Engineer: The target is a type II toxin-antitoxin system RelE/ParE family toxin from Verrucomicrobiota.

Target sequence: MAKKLVISEEAESDLEDIWDYIAMDSPLKADRFIDQLFRKCLDLSELDGVGRQRNELYQGLLSLPHKKFVIFFTREKSKVNIVRILRGSRDLDPLFEDG

Starting minibinder: QPVRYAVVIEFNENGNVLSIQLENAKGTVLAALKQDDDDDVKLLRLKVRRDGDDIVVDIVLKDDGEENEQEMRVPVEKFDQ

The predicted pose of the binder on its target:
Amino acid sequence: MAKKLVISEEAESDLEDIWDYIAMDSPLKADRFIDQLFRKCLDLSELDGVGRQRNELYQGLLSLPHKKFVIFFTREKSKVNIVRILRGSRDLDPLFEDG
Amino acid sequence: QPVRYAVVIEFNENGNVLSIQLENAKGTVLAALKQDDDDDVKLLRLKVRRDGDDIVVDIVLKDDGEENEQEMRVPVEKFDQ
Repeated sequence: MAKKLVISEEAESDLEDIWDYIAMDSPLKADRFIDQLFRKCLDLSELDGVGRQRNELYQGLLSLPHKKFVIFFTREKSKVNIVRILRGSRDLDPLFEDG
Repeated sequence: QPVRYAVVIEFNENGNVLSIQLENAKGTVLAALKQDDDDDVKLLRLKVRRDGDDIVVDIVLKDDGEENEQEMRVPVEKFDQ
């Protein structure tokens, strides 16, 4: 069965920022890191119960750390919606304040 | 700036890319790239940018060890429909 990864506008911008930052050191390293992120995101569609519930930030939101980043996502059958991918040290409350 | 979109990527069970679609806020598919059923196609980079009156999705795929650049281009006016 095919699996879907839905990348929101905000998450796409996050991915671009991450690539750009790493690419300052090495475009090859940036490519590898983004591939690892995509693989991690794809795995989330198959792993029921994986991800910390973050309903205090946004109803239905899940999070999973990966290296220095946290993947914020929602999950449906065979589909993962990537909401944001942010550095783990950031203050998260302002980013989800109204939601 | 007022353009809202989502990128939808479909993968086979081996994690290789089957399609990449650009959708508006209503879920309407505005553009799509389909790949043949090839077990080795991987997505390396994806960037969405505005180029004048167009939204452009720049895509880099890795197929059989080689990087291939592809593009989807959609007029901004289509996103309001």

Analyst: Everything said here about structures and binding comes from computational prediction, not measurement.

Engineer: Do the binder substitutions V8A, R45D and K47Q strengthen binding?

Analyst: No, predicted binding gets much weaker, with no reliable pose. In the parent, V8 on strand 1 rests against target V6, while on strand 4, R45 forms a salt bridge with target D31 and K47 lies against target E16. Alanine offers less packing surface, and losing two positive charges probably suits this acidic helix poorly.

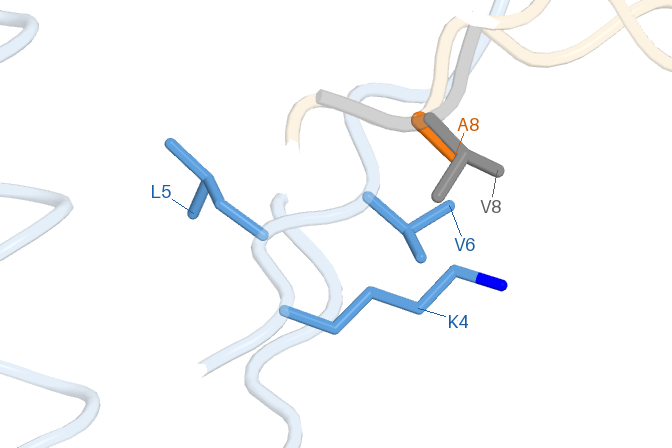
V8A beside target K4, L5 and V6, with the old side chain gray, the new one orange and target residues blue. Only one of the repeated predictions is pictured each time, with dashes for its possible hydrogen bonds; the discussion ignores those that don't recur across predictions.

Engineer: Where does R4F, V8N, E67S land relative to the parent?

Analyst: Far below it in the prediction, and without a settled placement. Binder R4 only grazes target E9, and E67 has no steady contact. That makes V8N the likeliest culprit, since it offers a polar amide to the hydrophobic target V6.

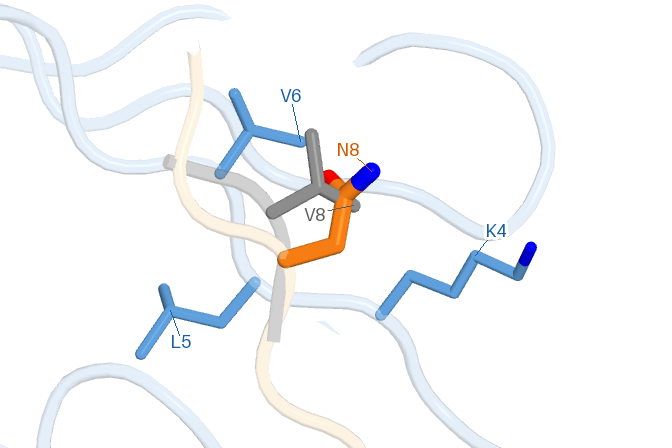
V8N near target K4, L5 and V6.

Engineer: How do R4K, V7F and V8D alter the interaction?

Analyst: The modelled interaction is diminished, and the pose is uncertain. R4K conserves the loop's charge. Binder V7 pairs its backbone with target I7, and a bulky ring there, or a carboxylate beside target V6, could disturb the strand pairing.

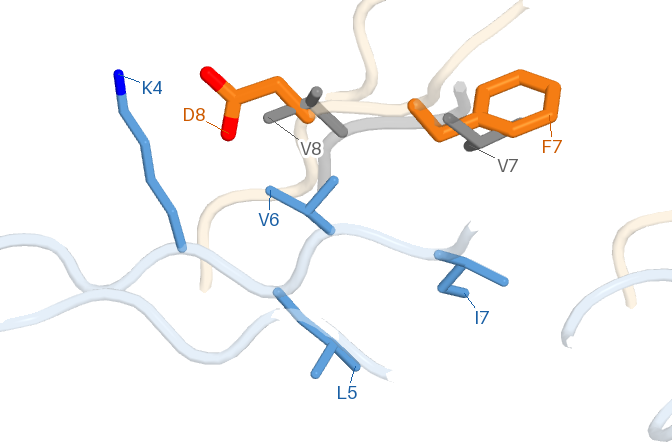
V8D and V7F, overlaid on the earlier pose, with target K4, L5, V6 and I7.

Engineer: Does V8L, F11Y, L44N bind more tightly?

Analyst: No, expected binding is much weaker, with no dependable pose. Binder F11 hydrogen-bonds to the backbone of target K3 and packs against target L42, whereas L44 has no steady partner. Leucine keeps position 8 hydrophobic but loses the beta-branching that favors strands, and tyrosine adds a hydroxyl near a nonpolar surface. Either could matter.

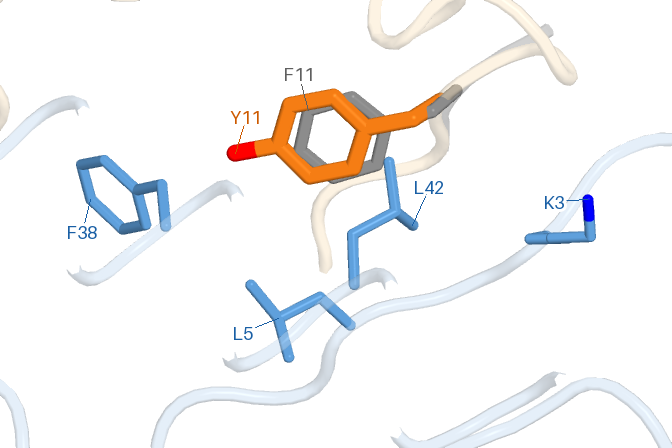
F11Y, overlaid on the earlier pose, with target K3, L5, F38 and L42.

Engineer: Where does the E13L, K47E, V48R mutant stand?

Analyst: Far below the parent in predicted binding, and it cannot be placed with confidence. In the parent, loop residue E13 hydrogen-bonds to the backbone of target M1, and V48 packs on target E12 and bonds to it through the backbone. Leucine cannot make the glutamate's bond, and K47E puts acid where the binder meets target E16, which may repel it.

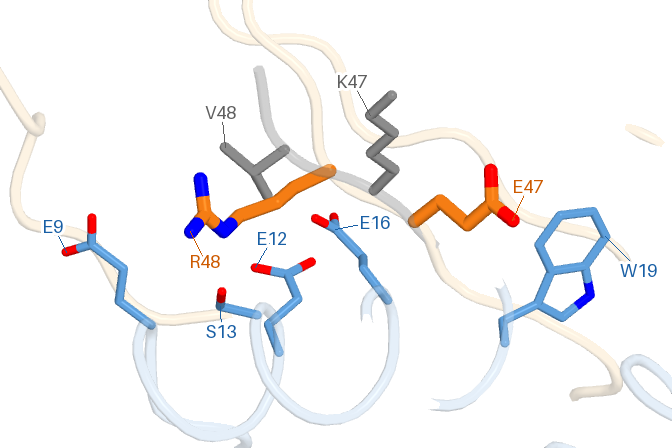
V48R and K47E near target E12, E16 and W19.

Engineer: What do I9M, L44I and K47E do to the interaction?

Analyst: They sharply diminish it in the model, leaving no credible pose. Binder I9 pairs with the backbone of target L5, and flexible methionine may support that strand less well. L44I alters a residue without a stable contact. K47E recurs, so charge repulsion is again a suspect.

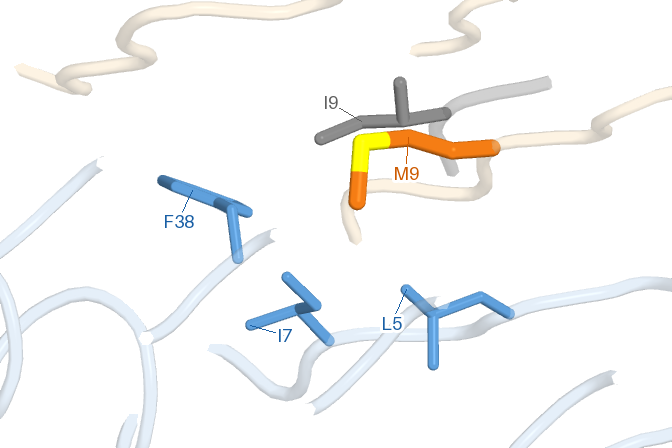
I9M with target L5, I7 and F38.

Engineer: Do R4P, D63L and N68H strengthen binding?

Analyst: No, computed binding gets weaker. P4 packs against target E9, which arginine only brushed, and positions 63 and 68 remain uninvolved. Binder F11 and R45 gain packing on target K3 and D35, but V8 loses target V6 and V48 loses its backbone bond to target E12. Proline may distort the approach to strand 1.

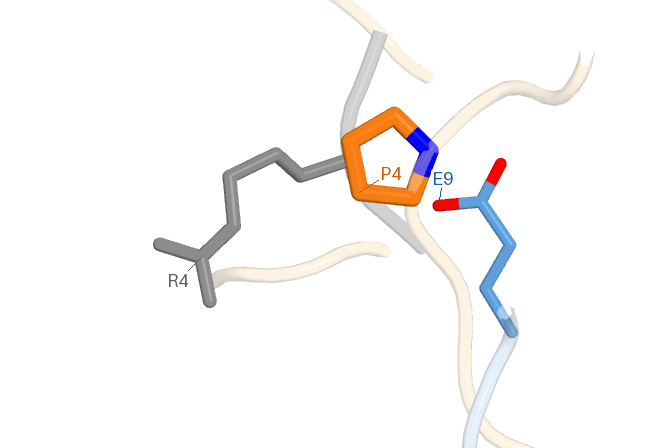
R4P beside target E9.

Engineer: Where does Y5H, K47R, D63L land?

Analyst: Far above the parent in the prediction, so it becomes the new parent. Y5 packed on target E9 and hydrogen-bonded to target E12. H5 instead pairs backbones with E9 and packs on E12, apparently extending the strand pairing. R47 leaves target E16 to form salt bridges with target D31 and D35, bond to D31's backbone and pack on target I34. Arginine's broad charged group is well suited to several partners.

Binder I9 also gains target F38, and R45 bridges to target D35, though V48 loses its bond to target E12. L63 makes no steady contact, so the other two substitutions probably matter more, but neither is isolated.

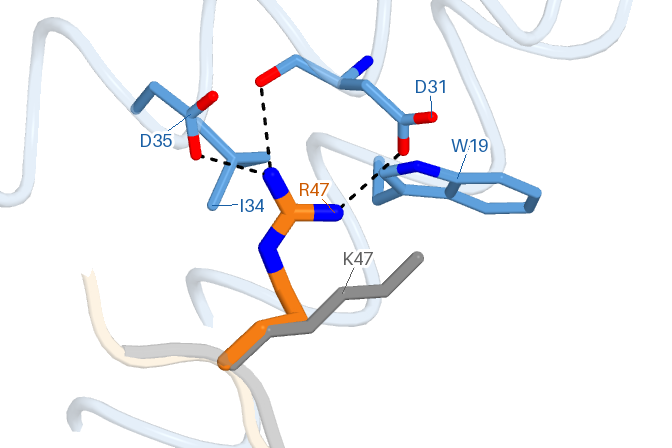
K47R with target W19, D31, I34 and D35.

Engineer: How do I9V, F11L and R45M alter this parent's interaction?

Analyst: It is greatly diminished in the prediction, with no trustworthy pose. Binder I9 packs on target L5 and F38, and F11 on target L42, so both replacements shrink side chains covering a hydrophobic patch. Methionine also cannot keep R45's salt bridge to target D35.

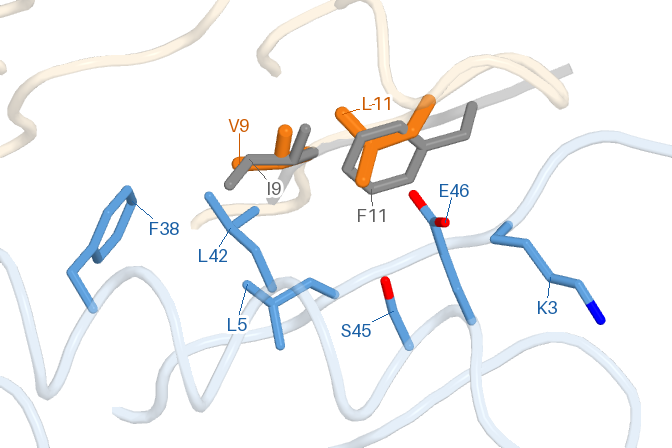
F11L and I9V near target K3, L5, F38 and L42.

Engineer: Does H5N, L44K, L46I improve binding?

Analyst: No, predicted binding weakens. N5 keeps the backbone pairing with target E9 but loses the packing on target E12, suggesting that a ring is useful here. Position 44 trades a glancing contact with target R39 for one with target D35, and I46 only skims target F38, where leucine packed. Binder R45 and R47 both lose their bridges to target D35, although R45 picks up target D31.

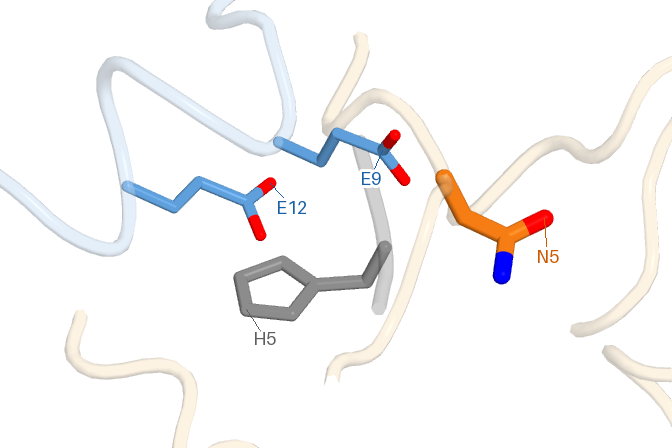
H5N with target E9 and E12.

Engineer: Where does F11Y, L18M, L44I fall?

Analyst: Far below the parent, as modelled, and the pose shifts. Y11 retains target K3 and L42 and adds target L5, I44 gains packing on target D31, and position 18 still just grazes target A2. Those local contacts do not explain the drop. The shift may, because binder H5 loses its backbone pairing with target E9, R45 loses its bridge to target D35, and K42 approaches the like-charged target R39.

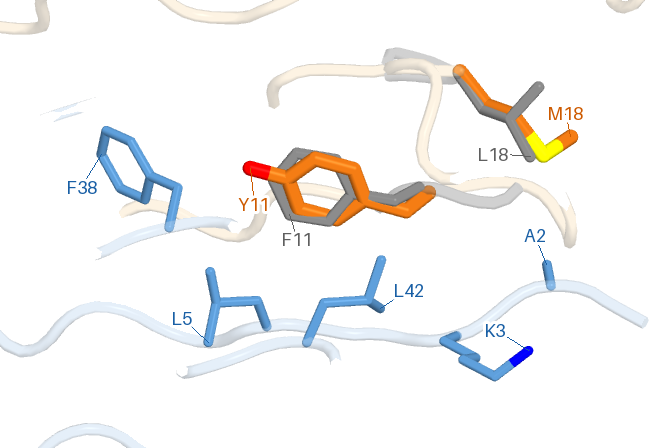
F11Y and L18M with target A2, K3, L5, F38 and L42.

Engineer: What effect do H5F, L43V and L46N have on the interaction?

Analyst: The predicted interaction is enhanced, and this mutant becomes the parent. F5 keeps the backbone pairing with target E9 and packs on both E9 and E12, plausibly against their nonpolar stems. V43 holds target F38 as leucine did, while N46 gives up F38 and only brushes target E12 and E16.

Strand 4 changes partners too. Binder R47 now bridges to target E16 and D20, R45 bridges to target D31 and packs on target W19, and K42 takes over target D35. Binder V8 and F11 add packing on target K4 and L5. No single substitution can claim the gain.

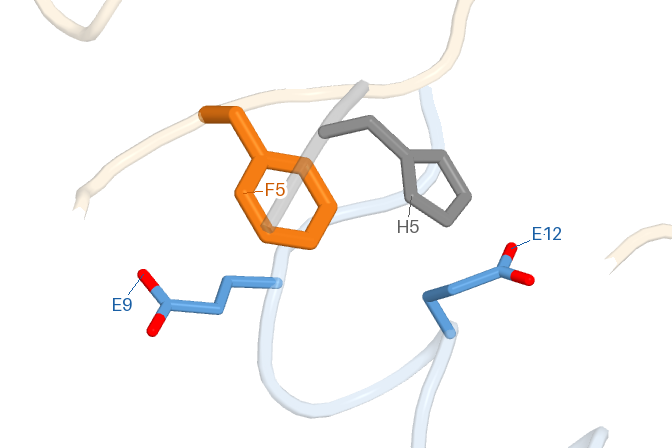
H5F with target E9 and E12.

Engineer: Do D40E, N68K and D80F strengthen binding?

Analyst: No, expected binding gets weaker. None of these positions, in a loop, strand 6 and the helix, has a steady target contact before or after, so the cause is unclear. Binder K42 loses its bridge to target D35 and L44 leaves target D31, though R45 gains D35. The effect may be indirect.

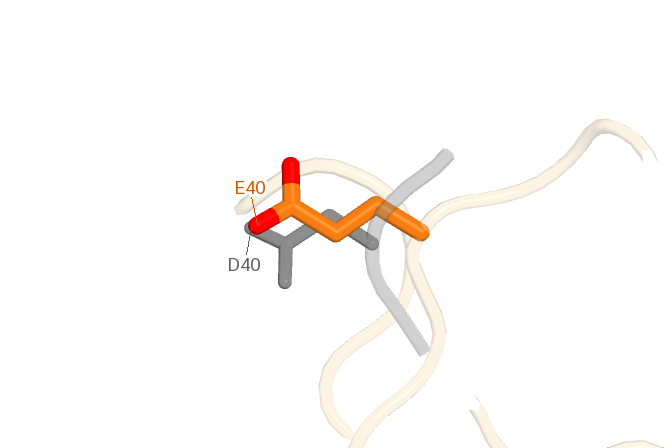
D40E, with no target residue close enough to be drawn.

Engineer: Where does A6M, F11L, R47K land?

Analyst: Far below the parent in predicted binding. M6 packs on target V6, which alanine hardly reached. But L11 loses target L5 while keeping K3 and L42, and K47 only grazes target E16 and W19, without arginine's bridges to target E16 and D20. Both are plausible costs, and positive charge alone seems insufficient at 47.

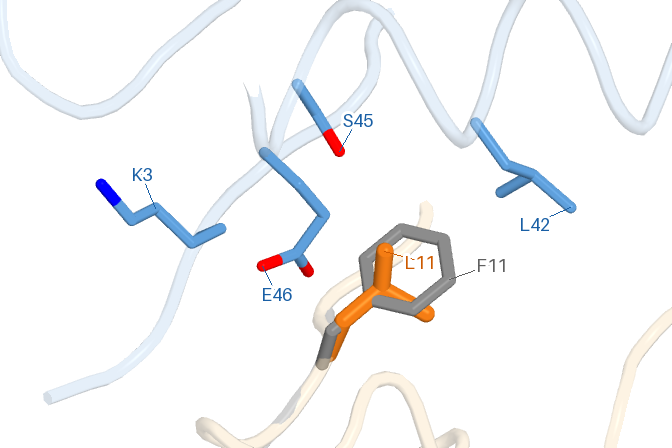
F11L near target K3 and L42.

Engineer: How do F11I, G15N and R45Y change the interaction?

Analyst: The computed interaction is greatly diminished. I11, like leucine, holds target K3 and L42 but loses target L5. In the loop, N15 adds a hydrogen bond to target E46, where glycine only skimmed target R39. Y45 packs on target F38 but gives up target W19 and the salt bridge to target D31. The new contacts apparently do not offset the losses.

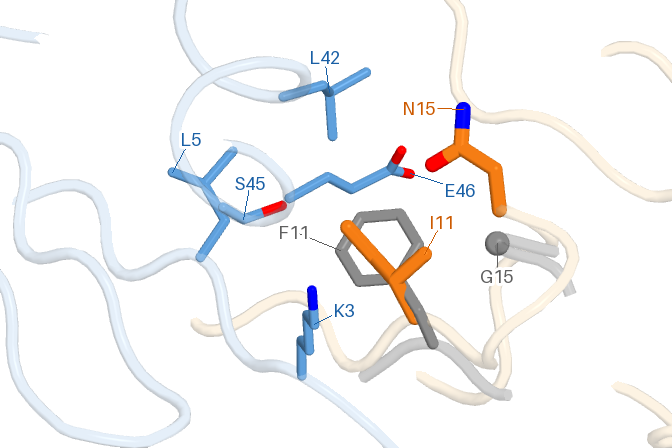
F11I and G15N with target K3, L5, L42 and E46.

Engineer: Does I9T, F11Y, E13R bind more strongly?

Analyst: No, predicted binding is much weaker, and no convincing pose emerges. Binder I9 packs on target I7 and F38, and F11 on target L5 and L42, so these substitutions bring two hydroxyls to a hydrophobic patch, where burying them is probably costly. E13 only brushes target M1 in this parent, making its reversal a less obvious cause.

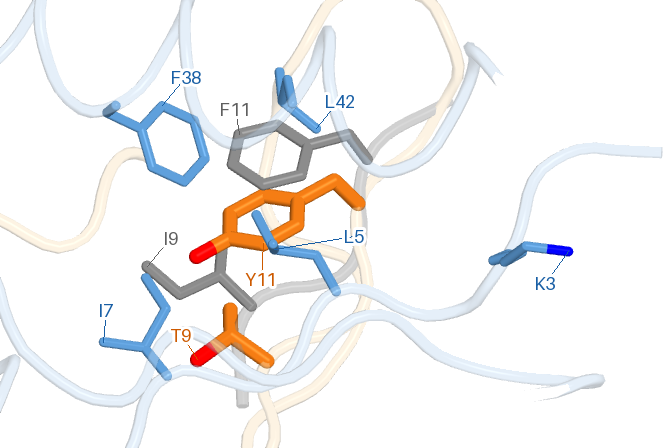
F11Y and I9T with target L5, I7, F38 and L42.

Engineer: Where does E10I, R45D, R47Q stand against the parent?

Analyst: Far below it in the prediction. I10 only skims target A2 and K4, where glutamate packed. D45 and Q47 make glancing contacts with target I34 and W19, and the bridges to target D31, E16 and D20 vanish. Binder K42 loses its bridge too. A new hydrogen bond from binder N46 to target E12 seems small compensation for the lost charge pairing.

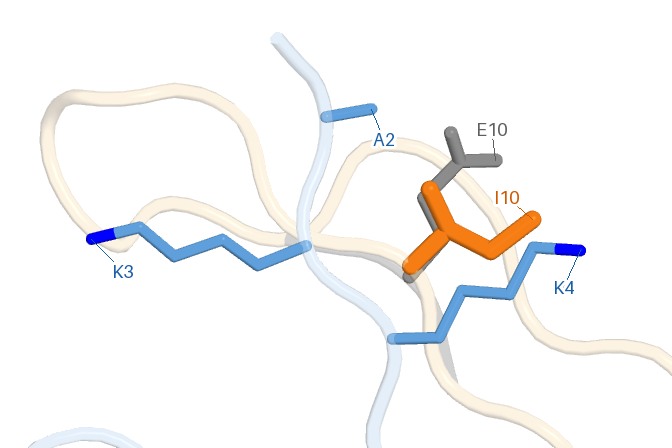
E10I with target A2, K3 and K4.

Engineer: Which design is best overall?

Analyst: The one carrying Y5F, L43V, L46N, K47R and D63L. It is predicted to bind far better than the starting design, with a confidently modelled interface.

Final sequence: QPVRFAVVIEFNENGNVLSIQLENAKGTVLAALKQDDDDDVKVLRNRVRRDGDDIVVDIVLKLDGEENEQEMRVPVEKFDQ

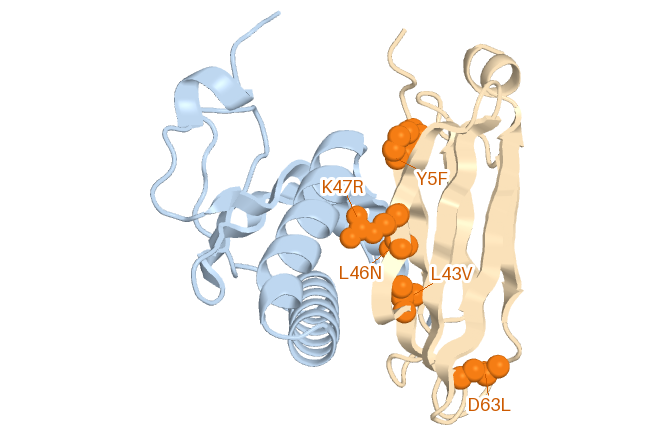
The final complex, with the target pale blue, the binder pale orange and side chains that differ from the start as orange spheres.

Engineer: What does this target want from a binder?

Analyst: The predictions favor backbone pairing along the target's first strand, with binder positions 5, 7, 9 and 11 meeting target E9, I7, L5 and K3. They favor a ring at 5 against target E12, valine at 8 against target V6, and E10 against target A2 and K4. I9, F11 and a hydrophobic residue at 43 cover the patch of target L5, I7, F38 and L42. On strand 4, they favor arginines at 45 and 47 for target D31, E16 and D20, supported by K42 at target D35.

They disfavor acidic or neutral residues at 45 and 47, polar residues at 8 and 9, and replacing F11, even with tyrosine, leucine or isoleucine. Because every mutant combines substitutions, these preferences are inferred from patterns, not from any substitution alone.